Fitting a minibinder to a shallow patch on Deinococcus glyoxalase

The chemical problem at this site on Deinococcus glyoxalase was how to cover a mixed surface, where aromatic and small aliphatic side chains from helices and loops lay beside polar and charged ones. The starting point was a 90-residue minibinder. All structures and binding outcomes here were computed, not measured.

Target sequence: MTLLSGFDHMTIQAPHGYQSQARAFFGTFLELPELAHPPVVTERGGLWFGLLDGRQLHIAVCEPFAPLDIGHPALRCTDLDAVLARAAEYGVVAMPDTLLSPLRRAFLSDPWGNRLEIIERP

Starting binder: MKVKIDTDRPAKLKIKQKSKDELDIKLKVRNKKDKSKWNTVEAKVDDKKSAKNKGKSIYYYYDEEDDMAVFVSAKIDDDGDISIKIKVVD

The binder faced the site mainly with strands 5, 6 and 7 and nearby loops. Each mutant carried several swaps in the binder and was compared with the parent, the best design up to that point.

Introducing Y62F and E64D sharply decreased predicted affinity. On strand 5, Tyr62 had lain against the target's Ser20, Arg23 and Ala24, hydrogen-bonding to Ser20 through its backbone, while loop residue Glu64 formed a salt bridge with Arg23. The mutant had no reliable pose, so the missing hydroxyl and the shorter acid both remained suspects.

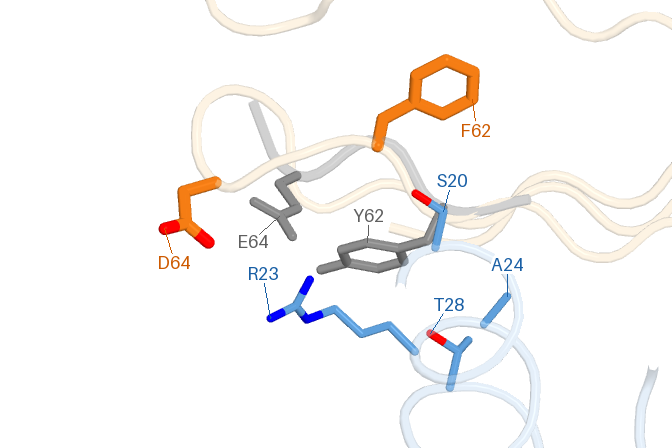
Y62F and E64D near Ser20, Arg23 and Ala24, with old side chains gray, new ones orange and target residues blue. The close-ups each come from a single predicted structure, whose polar contacts are dashed; the description keeps to bonds found in a majority of the models.

The predicted consequence of Y62E, K85R and K87Q was much weaker binding, with no trustworthy placement. On strand 7, Lys85 had hydrogen-bonded to the backbone of target Ala88, and Lys87 had paired with target Glu89. Losing that charge pair or the ring at 62 could have been costly.

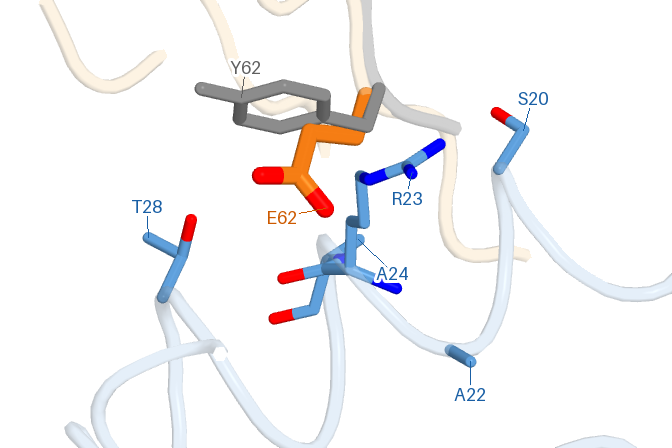
Y62E, overlaid on the parent's pose, near target Ser20, Arg23 and Ala24.

The modelled effect of I58L, Y59F and Y60P, all on strand 5, was improved target engagement. Tyr60 had covered the target's Gln21, Phe25, Val92 and Pro111; proline kept only Gln21 and Pro111. Position 58 traded Val93 for Phe25 and held Val92, suggesting that leucine took over hydrophobic surface the ring had vacated. Position 59 made no lasting contact either way. This became the parent.

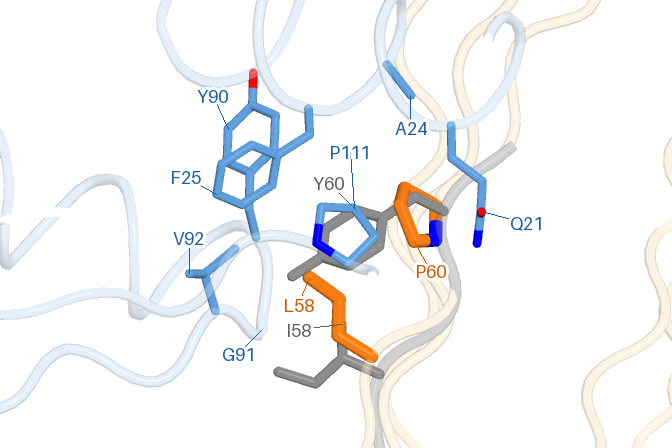
Y60P and I58L with target Gln21, Phe25, Val92 and Pro111.

All told, the Y62N, S73D and K87E mutant was predicted to bind far more weakly and could not be placed reliably. It removed the ring at 62, put a charge where strand 6's Ser73 had touched target Gly91, and gave target Glu89 an acidic neighbour that would plausibly repel it.

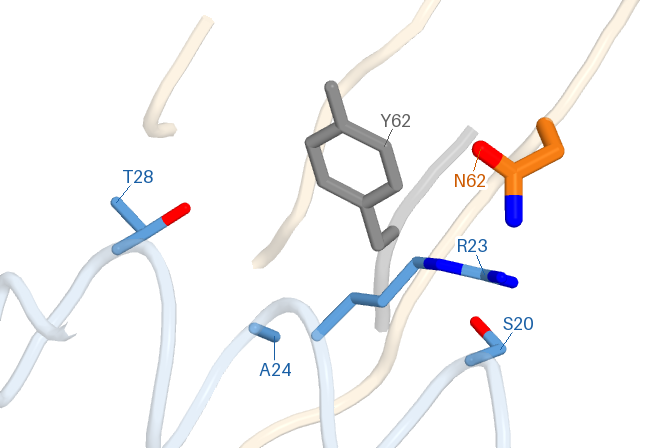
Y62N, overlaid on the parent's pose, near target Ser20, Arg23 and Ala24.

With K56A, A69L and S73A installed, the binder was expected to be far inferior, and its pose was uncertain. Loop residue Lys56 had rested on target Val93, and strand 6's Ala69 on target Thr28. Leucine may have been too bulky against that helix, though trimming 56 or 73 could also have hurt.

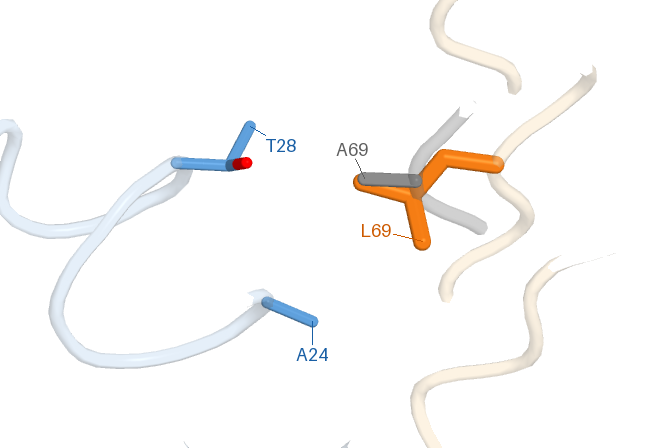
A69L beside target Ala24 and Thr28.

Introducing K54V, E64Y and V89L greatly lowered computed affinity and left no dependable pose. Loop residue Lys54 had touched target Met95, and strand 7's Val89 had fitted against target Thr28 and Tyr90. Tyrosine also could not replace Glu64's charge opposite Arg23, but no single cause stood out.

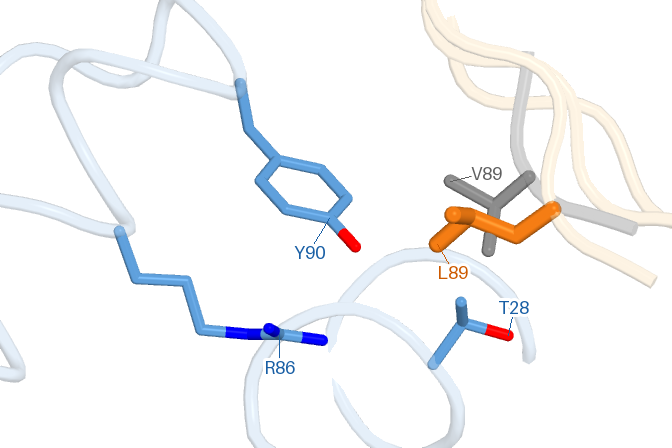
V89L near target Thr28 and Tyr90.

The predicted consequence of I5L, V29L and K56V was stronger binding. Positions 5 and 29, on strands 1 and 3, stayed clear of the target. Val56 touched target Val93 as lysine had, perhaps offering a better nonpolar match, although the unchanged contacts did not explain the gain. All three swaps were carried forward.

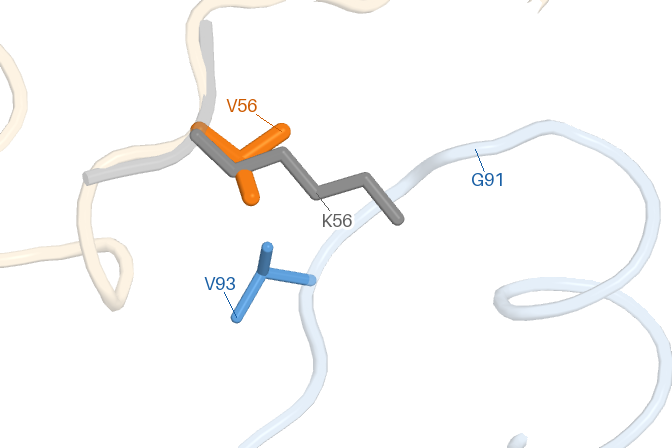
K56V near target Gly91 and Val93.

The modelled effect of E64M and F71L was greatly reduced engagement, with no credible pose. Strand 6's Phe71 had nestled among the target's Ala24, Thr28, Phe29 and Tyr90. Leucine probably filled that partly aromatic hollow less well, but methionine removed the charge facing Arg23 at the same time.

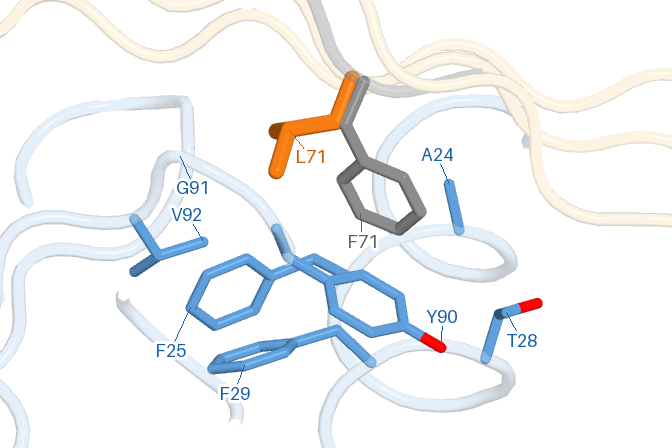
F71L, overlaid on the parent's pose, among target Ala24, Thr28, Phe29 and Tyr90.

Overall, the N53M and A69D mutant was predicted to bind more weakly. Loop residue Asn53 had touched target Val93 and hydrogen-bonded to Ser109; methionine lost that bond but spread onto Met95, Phe107 and Leu108. Asp69 added a hydrogen bond to target Thr28, while Tyr62 stopped packing on Ser20. The cost of burying a carboxylate may have outweighed the added contacts.

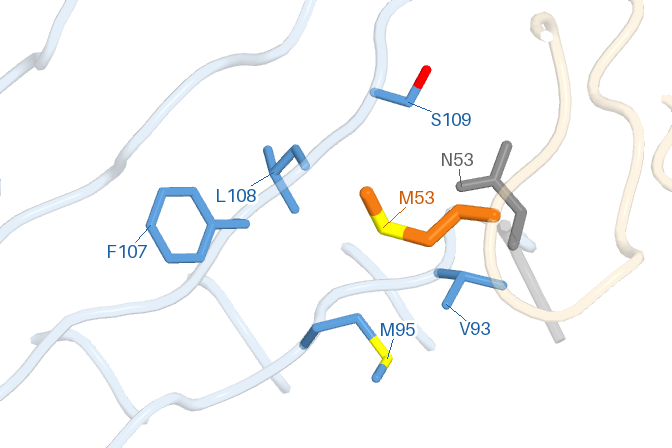
N53M with target Val93, Met95, Phe107, Leu108 and Ser109.

With K54E, K85T and V89L in place, the binder was expected to be much poorer. Position 54 kept target Val93 but lost Met95. Threonine, probably too short, dropped Lys85's hydrogen bonds to the backbone of target Ala88 and Glu89. Leu89 kept target Tyr90 but lost Thr28, so every swap gave something up.

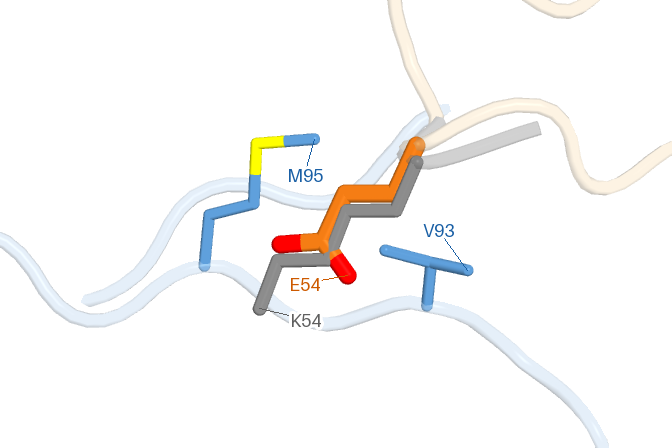
K54E beside target Val93 and Met95.

Introducing P60N and Y61W on strand 5 steeply decreased predicted affinity. Asn60 left target Pro111, touched Ala24 and hydrogen-bonded to the Gln21 backbone. Trp61 hydrogen-bonded to target Ser20, which tyrosine had only grazed. Meanwhile Leu58 lost target Phe25 and Lys54 lost Val93, so the new polar bonds apparently did not repay the lost packing.

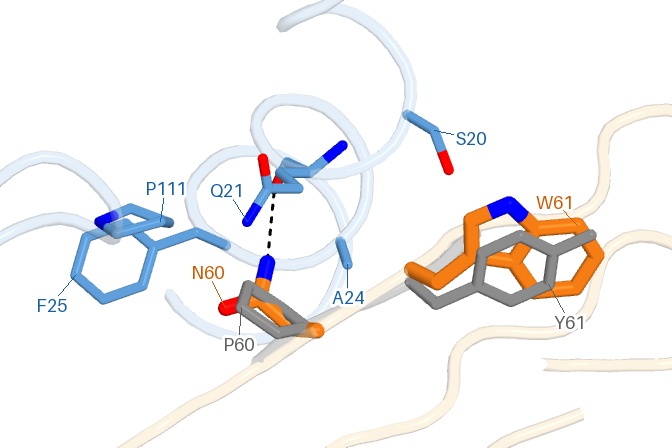
P60N and Y61W near target Ser20, Gln21, Ala24 and Pro111.

The computed consequence of Y62F, A69S and F71L was far weaker binding, without a convincing pose. These swaps altered three residues lying on the target helix around Ala24. Y62F and F71L had each appeared in an earlier steep loss, which added suspicion without isolating either.

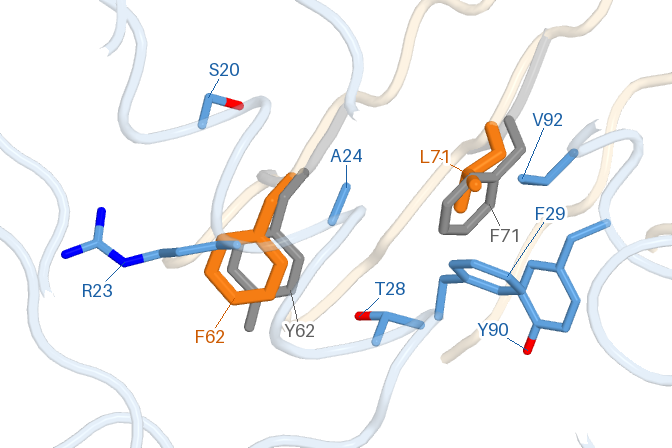
Y62F and F71L near target Arg23, Ala24, Phe29 and Tyr90.

The predicted effect of Y61M and F71W was much reduced engagement. Met61 merely brushed the target, like tyrosine before it. Trp71 reached target Phe25 and Val92 but left Thr28, while Leu58 lost Phe25, Tyr62 lost Ala24, and Asn53 lost its bond to Ser109. The larger ring seemed to unseat its neighbours.

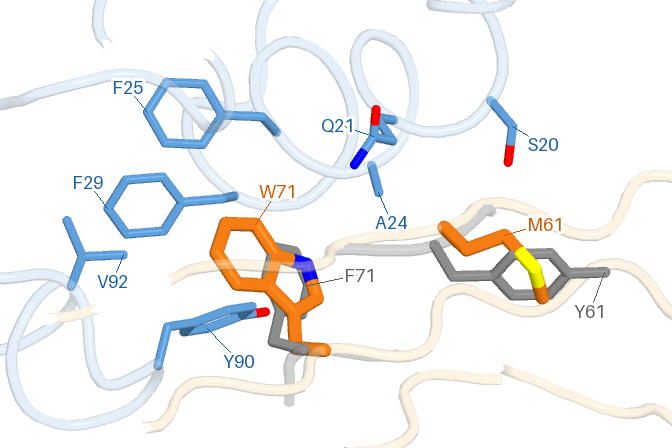
F71W and Y61M with target Ser20, Ala24, Phe25, Phe29 and Tyr90.

On balance, the P60F and K85Y mutant was modelled to bind more weakly. Phe60 added the target's Phe25 and Val92, exactly the contacts Leu58 then lost, suggesting that the two competed for one surface. Tyr85 leaned on target Tyr90 and Gly91 and kept the backbone bond to Glu89, but not to Ala88.

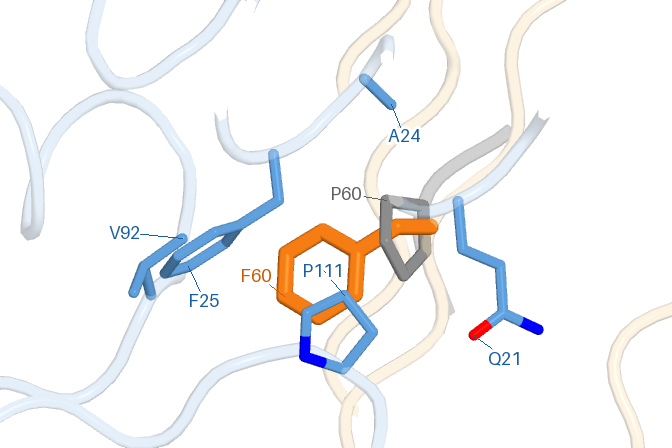
P60F with target Gln21, Phe25, Val92 and Pro111.

With L58Q, F71M and K85E installed, the binder was expected to be far inferior, and no firm pose emerged. Glutamine brought polarity to the target's Phe25 and Val92, methionine removed the ring beside Phe29 and Tyr90, and glutamate could not donate Lys85's hydrogen bonds. Any of these might have accounted for the drop.

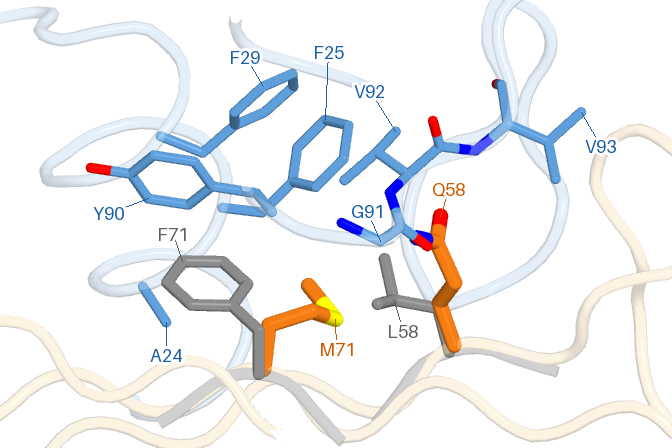
F71M and L58Q, overlaid on the parent's pose, near target Phe25, Phe29, Tyr90 and Val92.

Introducing A11S and V45F increased predicted affinity. Neither position, on strands 2 and 4, held a contact with the target before or after. However, Ala51 now touched target Trp112, and Asn53 gained packing on Ser109 and a hydrogen bond to the Val93 backbone. The swaps may have repositioned that loop indirectly, and both were kept.

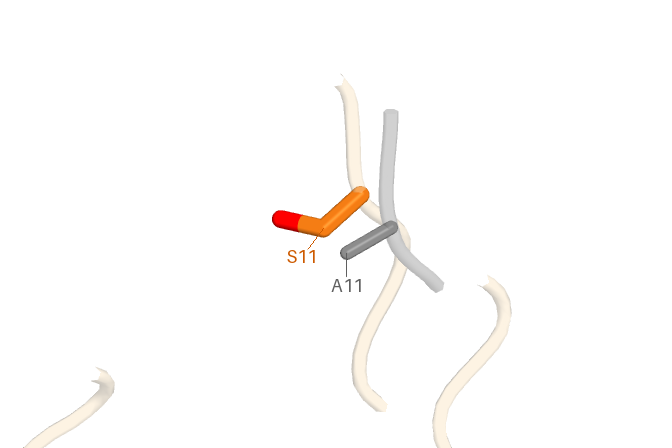
A11S, with no target residue close enough to be drawn.

That mutant was the best overall, carrying I5L, A11S, V29L, V45F, K56V, I58L, Y59F and Y60P. It was predicted to bind far better than the starting design, with a confidently modelled interface.

Final binder: MKVKLDTDRPSKLKIKQKSKDELDIKLKLRNKKDKSKWNTVEAKFDDKKSAKNKGVSLFPYYDEEDDMAVFVSAKIDDDGDISIKIKVVD

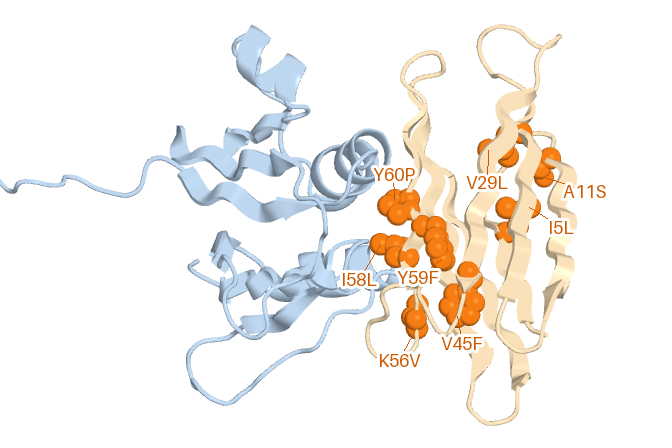
The final complex, with the target pale blue, the binder pale orange and side chains changed from the start as orange spheres.

What the predictions favored for this target was a closely fitted hydrophobic centre: Phe71 among the target's Ala24, Thr28, Phe29 and Tyr90, Leu58 on Phe25 and Val92, and compact Pro60 against Gln21 and Pro111. Small nonpolar binder residues flanked it, with Ala69 and Val89 on target Thr28 and Val56 on target Val93.

At the rim, the models favored Tyr62 along the target's Ser20, Arg23 and Ala24, Lys85 donating to the Ala88 and Glu89 backbone, and Lys87 paired with Glu89. Lys54 lay over target Val93 and Met95, and Asn53 hydrogen-bonded to Val93 and Ser109. Every mutant that replaced Glu64 fared badly, although its salt bridge was not a steady feature of the final model.

The changes to avoid, by these predictions, were resizing Phe71, replacing Tyr62, enlarging 60, 69 or 89, and putting acids in place of the rim lysines. Extra contacts tended not to pay when neighbours lost theirs. Since no swap was tested alone, these remained inferences from combinations.